Designing a minibinder against ribosomal protein uS8c

The target is uS8c, a protein of the small chloroplast ribosomal subunit in the green alga Nephroselmis olivacea.

Target sequence: MIQDTIADMLTRIRNANAMRIYTVCMPMTSVAREIAVILETEGWIDSWKEASVNSLILRLKYRGAKQQPILTGLRRVSRSGCRVYVSAKEVPKVLGGMGTAIISTSKGIMTDREARNHRLGGEVICLIW

The starting binder, a three-helix minibinder of 63 residues: MSDSADIRLSRIAERVRSGEIPMTESDLRIMLRLAEIIKRYDGDDEIDALIAILREELEAIRQ

Predicted structure:
């Protein structure tokens, strides 16, 4: 069953990074947009925009003349068939803070850092590093 | 893909082992739990390397 548009989004980003492609297109969903906002705010991507009819476009970020991808790890955690939650005390610290976890909380989708600051737990959507 | 990912994980592992990136025992256990969940349905060499790094750091702390 393909009901995991987040996993599709992450796979498209990973494939584009491997090929050093700067622009990634995918279907727009509310969750995909919120993830894109966090990716941009945390510096994992350069920018995002909504294109015409239900399309989300990301501009990927590469480092230096060697064009190394800024995003090196990108993994889906919680799935419709196996949801994964953490309490406020269990909010992950991805690789000592070098990465980010995206967490769905009662106050919205946010980073692990934001969830920890608000003392909120929630569903662990994905890990980034 | 795997070549680049392996190199990046090795650099991170070195910094975690050296103590440049602080992680408590609780931090490592939480990350290990999540990595093992990922391995179940989306495992690869990168996830295996991450799990190995986390387990080594946990063992080092408990000594």
């Amino acid at each position: 069953m393909i009901q995991d548009t987040i996993a599709d989004m992450l796979t498209r980003i990973r494939n584009a990074n491997a090929m050093r492609i700067y622009t990634v297109c995918m279907p727009m969903t509310s969750v995909a947009r919120e993830i894109a906002v966090i990716l941009e705010t945390e510096g994992w991507i350069d920018s995002w925009k909504e294109a015409s009819v239900n399309s989300l476009i990301l501009r990927l970020k590469y480092r230096g003349a060697k064009q190394q991808p800024i995003l090196t790890g990108l993994r889906r955690v919680s799935r419709s068939g196996c949801r994964v939650y953490v309490s406020a005390k269990e909010v992950p610290k991805v690789l000592g803070g070098m990465g980010t976890a995206i967490i769905s909380t009662s106050k919205g989708i946010m980073t692990d850092r934001e969830a920890r600051n608000h003392r909120l737990g929630g569903e662990v959507i994905c890990l980034i590093w | 893909m795997s070549d680049s990912a392996d190199i990046r994980l090795s650099r991170i592992a070195e910094r975690v082992r050296s103590g440049e990136i602080p992680m408590t025992e609780s931090d490592l256990r939480i990350m290990l739990r999540l990595a093992e969940i990922i391995k179940r349905y989306d495992g690869d060499d990168e996830i295996d390397a991450l799990i190995a790094i986390l387990r080594e750091e946990l063992e080092a702390i408990r000594q």

The site spans the target's strands and neighbouring loops. It offers nonpolar side chains, including Val77, Val84, Pro92, Leu95, Met98, Leu127 and Trp129, alongside the charged Arg75, Arg79, Glu90 and Lys93. All structures and outcomes here are computed, with effects on binding inferred from modelled complexes rather than measured. Mutations are always in the binder, and each mutant is built from and compared with the incumbent, the best design so far.

L34K+Y41E+I47Y+L50R comes out far behind the starting design in the prediction. In the incumbent, Leu34 on the second helix rests against target Pro92 and Leu127, while Leu50 on the third meets target Trp129. The mutant cannot be placed reliably, so its contacts are unknown. Putting charges at these nonpolar contacts is a plausible cause, since a buried charge gives up its favourable interactions with water.

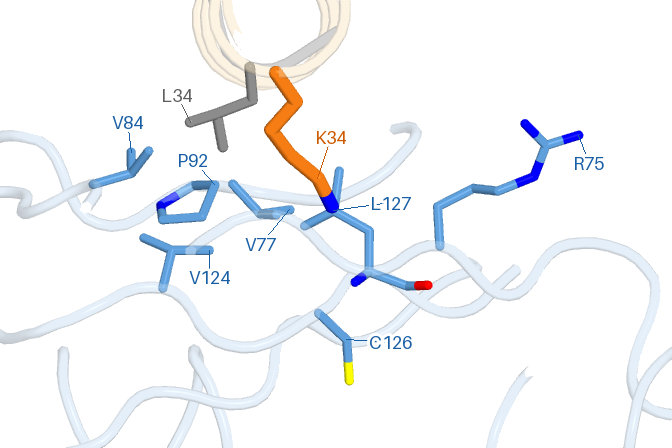
L34K is shown with the old side chain in gray, the new one in orange and target residues, including Pro92 and Leu127, in blue. Only one of the repeated predictions is pictured each time, with dashes for its possible hydrogen bonds; a bond that most other predictions lack is treated as absent in the text.

L9I+I21E+I30L+D44E is predicted to bind much more weakly. The incumbent's Ile21 lies against target Gly96 and Met98, its Ile30 against target Glu90 and Pro92, and its Asp44 forms a salt bridge with target Arg75. No dependable complex emerges for the mutant. I21E is the sharpest chemical change, but the conservative mutations cannot be cleared of blame.

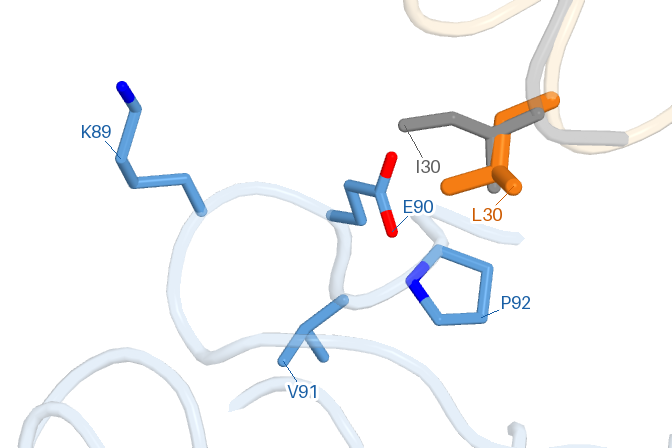
I30L is shown beside target Lys89, Glu90, Val91 and Pro92.

R15N+I30M+Y41D gives a predicted loss. Binder Asn15 still touches target Met98, and binder Met30 adds target Val86 to the old contacts. Binder Asp41 gains a salt bridge with target Arg79 but gives up the tyrosine's hydrogen bonds to the target backbone at Arg76 and Val77. Elsewhere, binder Arg33 loses its hydrogen bond to target Tyr85, Asp42 its salt bridge with target Arg75, and Leu50 its contact with target Trp129. These losses seem to outweigh the additions.

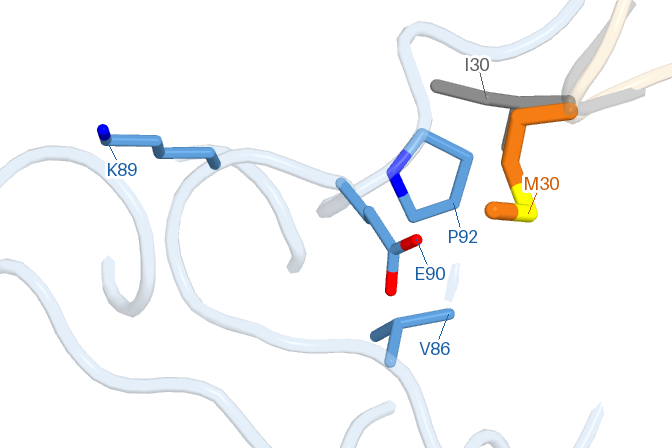
I30M is shown with target Val86, Glu90 and Pro92.

With P22Y+R40Q+Y41W+D42Y, the modelled interaction is essentially unchanged. Binder positions 22 and 40 have little or no contact before or after. Binder Trp41 leans on target Arg79 without the tyrosine's hydrogen bonds, and binder Tyr42 drops the aspartate's links to target Arg75 without finding another partner. New packing, of binder Arg8 on target Trp44 and binder Ile38 on target Leu127, may compensate. The starting design remains the incumbent.

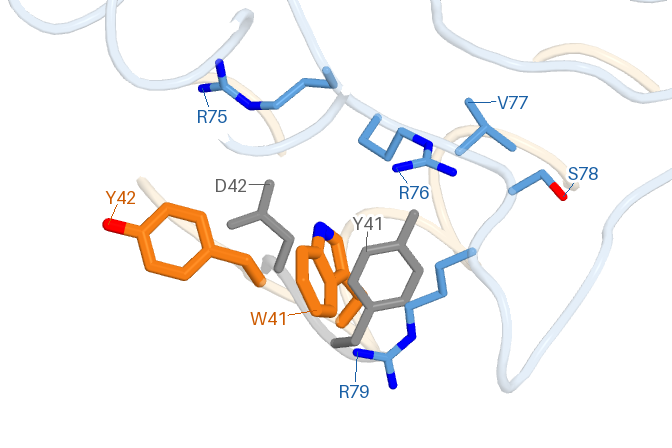
Y41W+D42Y is shown along the target stretch from Arg75 to Arg79.

L34K+I38V+D44S is predicted to diminish binding greatly. The model finds no convincing arrangement for this mutant. Lysine again replaces binder Leu34, valine shortens binder Ile38 where it meets target Arg75 and Val77, and serine removes the charge that binder Asp44 offered that arginine. The recurrence of L34K makes it a suspect, although it has not been tested alone.

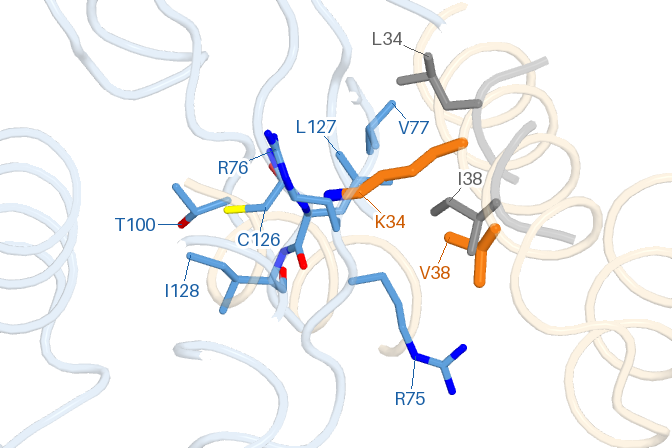
L34K+I38V is shown near target Arg75, Val77 and Leu127.

D27K+I30D+I47A brings a large predicted loss. The incumbent's Asp27 sits against target Lys93, and its Ile30 against target Glu90 and Pro92, so the new charges could each face a like charge. Alanine would also shorten the reach of binder position 47 toward target Arg75. These remain inferences, because the mutant's position on the target is unresolved.

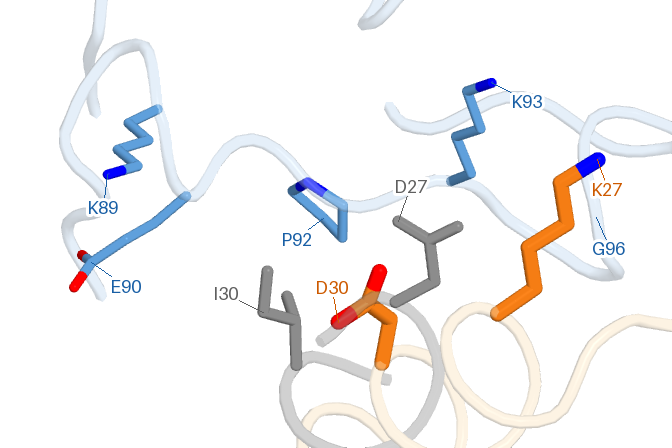
D27K+I30D is shown with target Glu90, Pro92 and Lys93.

For M23S+I30E+I38E+R40F, the modelled interaction gets much weaker. There is no trustworthy structure to inspect, but the old contacts suggest reasons. Serine offers less nonpolar surface than binder Met23 did to target Leu95 and Gly96, while the glutamates would bring negative charge beside target Glu90 and onto target Val77. Binder Arg40 had no lasting contact to lose.

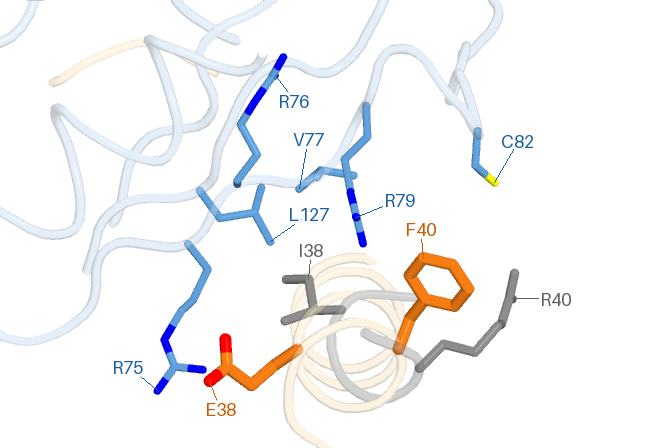
I38E+R40F is shown with target Arg75, Val77, Arg79 and Leu127.

L9I+M23F+D27N+E46S finishes far behind in the prediction. Locally, much looks reasonable: binder Ile9 reaches target Trp129, Phe23 keeps the methionine's partners, and Asn27 adds a hydrogen bond to the backbone of target Lys93. However, binder Ser46 loses the glutamate's salt bridge with target Arg75 and its packing against target Trp129, and binder Ile47 also leaves the arginine. Those losses may contribute, but the contacts do not readily explain so large a drop.

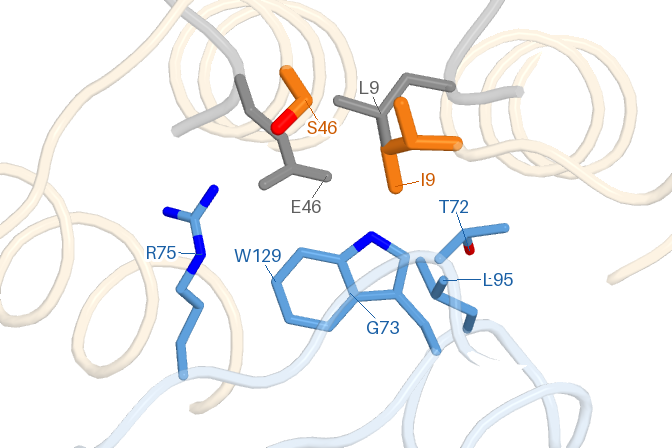
E46S+L9I is shown near target Arg75, Leu95 and Trp129.

I21L+I30L+E46D+I47T is predicted to bind far more weakly. Although the changes are chemically mild, the mutant has no well-defined placement. The leucines alter the branching of side chains that met target Met98 and Pro92, while aspartate and threonine shorten the binder's reach toward target Arg75. Shape may therefore matter even where chemical class is preserved.

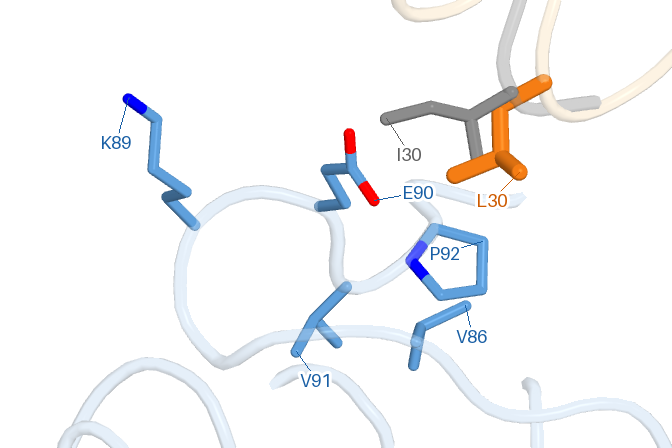
I30L is shown among target Val86, Glu90 and Pro92.

R8N+I37K+L50Q produces a steep predicted loss. In the incumbent, Arg8 touches target Thr72, Ile37 covers target Val84, and Leu50 meets target Trp129. How the mutant would sit is uncertain, but lysine and glutamine are probably poor substitutes against the valine and the aromatic ring.

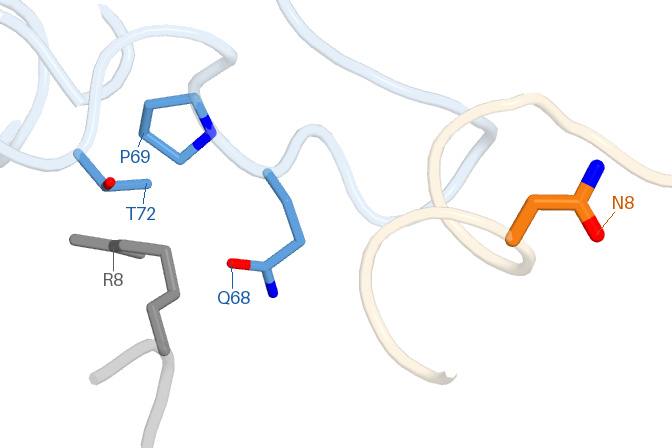
R8N is shown beside target Gln68, Pro69 and Thr72.

R8N+I21D+I47L comes out behind in the prediction. Binder Asn8 only grazes target Thr72, and binder Leu47 only grazes target Arg75, where their predecessors were properly packed. Binder Asp21 abandons target Gly96 and Met98 for target Lys93, and binder Glu46 loses touch with target Trp129. A general loosening of the packing is the likely explanation.

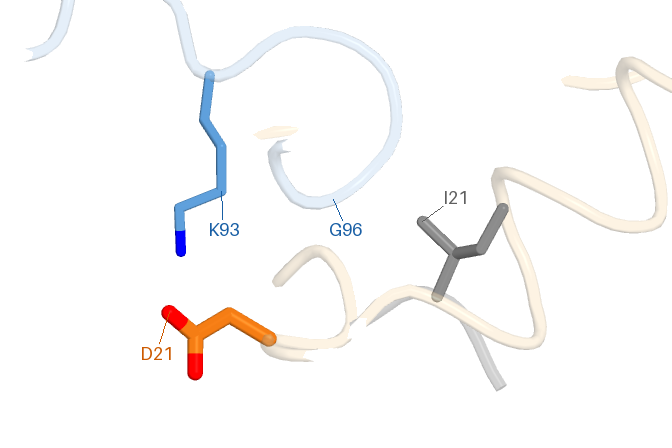
I21D is shown with target Lys93 and Gly96.

A5E+I30T+Y41D+D42W is predicted to boost binding, and it becomes the incumbent. On the first helix, where alanine had no steady partner, Glu5 forms a salt bridge with target Arg75, hydrogen bonds to target Trp129 and touches target Thr72. Binder Thr30, branched like isoleucine, keeps target Pro92 and adds a hydrogen bond to the backbone of target Glu90.

At the end of the second helix, Asp41 still touches target Arg79 but lacks the tyrosine's hydrogen bonds to the backbone of target Arg76 and Val77. Binder Trp42 now bonds to that backbone and lies against target Ala7, Arg76 and Arg79, in place of the old links to target Arg75. This handover may explain why Y41D, earlier part of a predicted loss, is tolerated here. Elsewhere, binder Leu34 gains target Val124, while binder Glu46 and Ile47 lose some packing. All four mutations carry forward, and none can be credited alone.

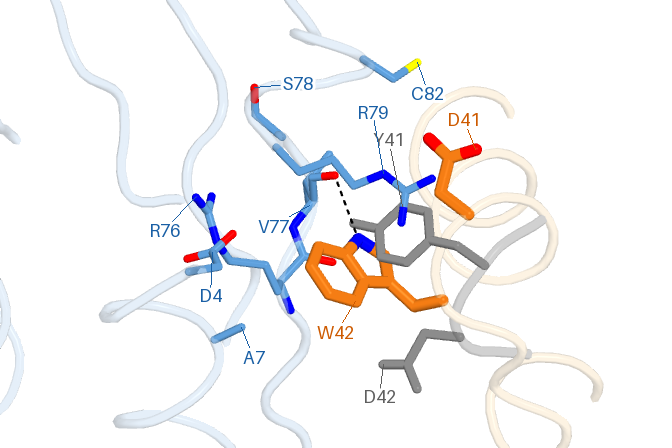
D42W+Y41D is shown with target Ala7, Arg76, Val77 and Arg79.

I12G+D27Y+W42Q falls far behind the new incumbent in the prediction. The mutant settles into no reliable orientation. Glutamine lacks the broad ring that binder Trp42 laid against the target, and glycine removes the side chain touching target Leu95 while probably destabilising the first helix. Tyrosine may also fit poorly where binder Asp27 was hydrogen bonded to the backbone of target Lys93.

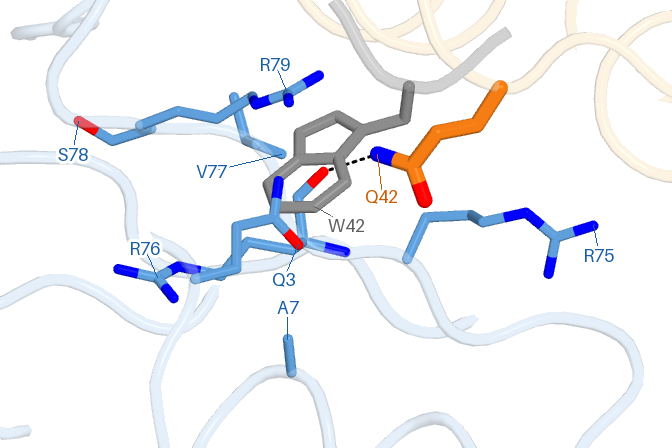
W42Q is shown near target Ala7, Arg76, Val77 and Arg79.

R8L+D27S+T30E+I38M makes the modelled interaction much weaker. The incumbent's Arg8, Asp27 and Thr30 hydrogen bond to the target backbone at Met98, Lys93 and Glu90, respectively. Such bonds need precise geometry, which the replacements may not supply, and methionine reshapes the contact of binder position 38 with target Arg75 and Val77. Without a credible complex, these possibilities cannot be checked.

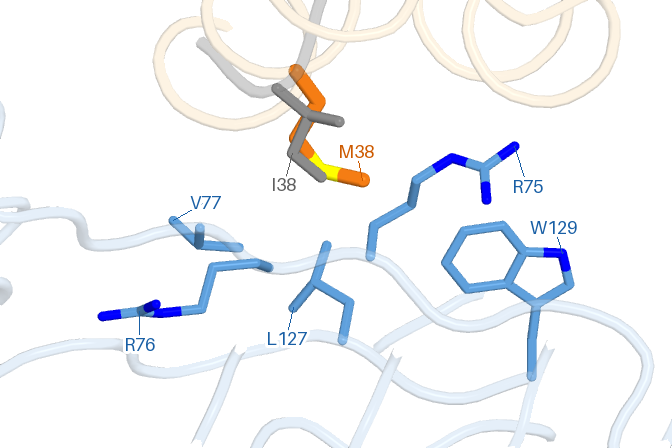
I38M is shown with target Arg75, Val77 and Leu127.

S4A+R11N+E46P yields a predicted gain and takes over as the incumbent. Binder Ala4 gives up the serine's hydrogen bond to target Gln68, position 11 has no steady contact either way, and binder Pro46 gives up the salt bridge with target Arg75. In return, binder Met31 reaches target Leu95 and binder Ile47 regains target Arg75. The mutated residues' own contacts do not explain the gain. Proline is often tolerated near the start of a helix and might adjust how the third helix sits, but that is conjecture. All three mutations are retained.

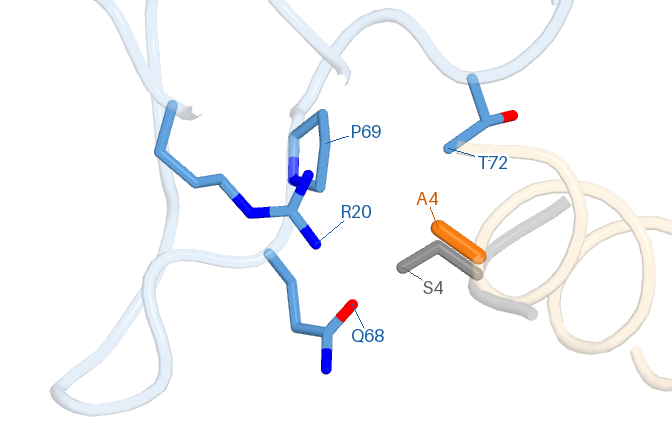
S4A is shown beside target Gln68, Pro69 and Thr72.

L9F+D41Y+D44W+L50M is predicted to diminish binding sharply. Binder Phe9 stays on target Trp129, and binder Tyr41 sits more closely against target Arg79 and Cys82 than the aspartate did. Binder Trp44 touches target Arg75 and Trp129 but sacrifices a salt bridge, while binder Met50 moves from target Trp129 to Leu95. Despite some new contacts elsewhere, binder Glu5 loses its hydrogen bond to target Trp129, and binder Trp42 loses target Ala7 and its bond to the target backbone at Arg76. The added bulk may disturb better-matched interactions.

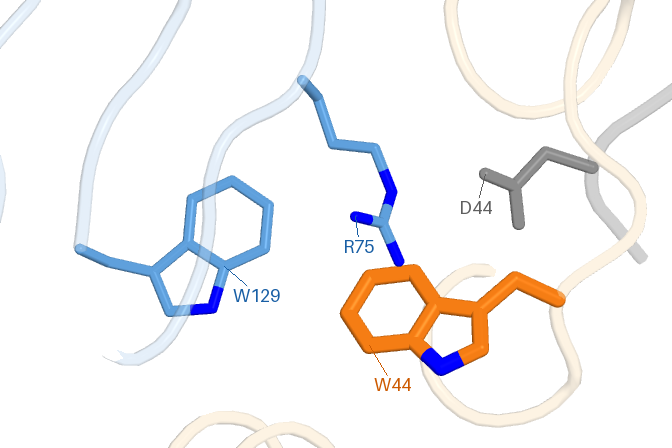
D44W is shown with target Arg75 and Trp129.

M1Y+L9F+I21T+L34D results in a large predicted loss. The incumbent's Met1 touches target Ala18, its Leu9 target Trp129, and its Ile21 target Gly96 and Met98. The mutant cannot be positioned with confidence. L34D is a likely contributor, since it puts a charge where leucine met target Val124 and Leu127, echoing the lysine mutants at this position.

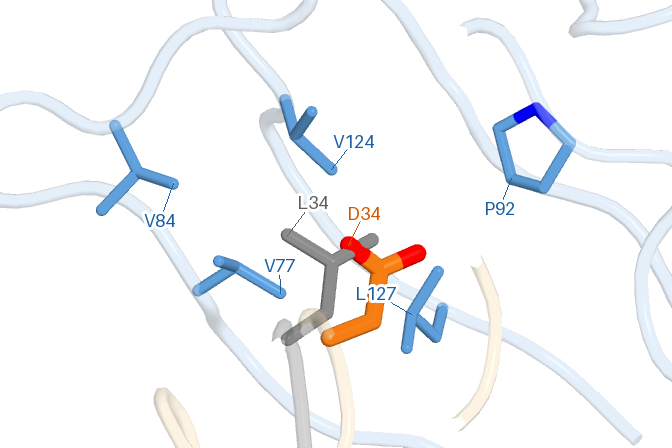
L34D is shown among target Val84, Pro92, Val124 and Leu127.

The best design overall is the starting binder with S4A+A5E+R11N+I30T+Y41D+D42W+E46P. It is predicted to bind more tightly than the start, and its interface is modelled with confidence.

Final sequence: MSDAEDIRLSNIAERVRSGEIPMTESDLRTMLRLAEIIKRDWGDDPIDALIAILREELEAIRQ

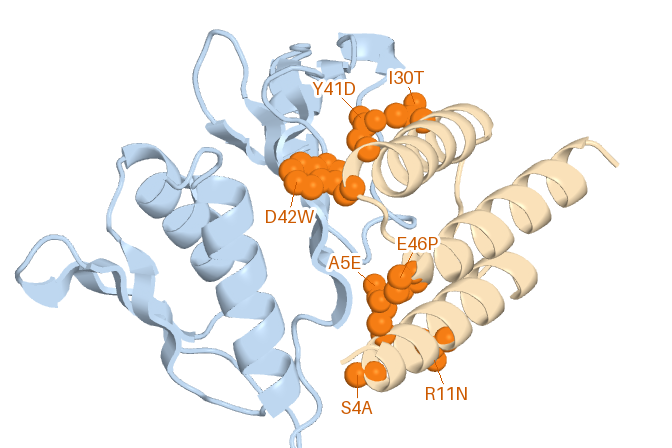
The whole final complex is shown with the target in pale blue, the binder in pale orange and the side chains that differ from the start as orange spheres.

Against this target, the predictions favour a nonpolar face on the binder's second helix, with Met31, Leu34, Ile37 and Ile38 covering the target surface around Val77, Val84, Pro92 and Leu127. Binder Ile12, Ile21 and Met23 extend that face over the target loop bearing Leu95 and Met98, while binder Leu9, Ile47 and Leu50 gather around target Trp129.

Around this packing, they favour acidic side chains at binder positions 5 and 44 to pair with target Arg75, and arginine at 33 to pair with target Glu90. They also favour side chains that hydrogen bond to the target backbone: arginine at 8, aspartate at 27, threonine at 30 and tryptophan at 42, which supplies broad packing as well. The tyrosine at binder position 41 and the salt bridge from 46 appear dispensable in this setting.

Because the mutations came in groups, the cautions are inferences too. The predictions argue against charge at binder positions 34, 37 and 38, acids at 30, polar replacements at 21 and 50, and extra bulk that displaces polar contacts around target Arg75 and Trp129.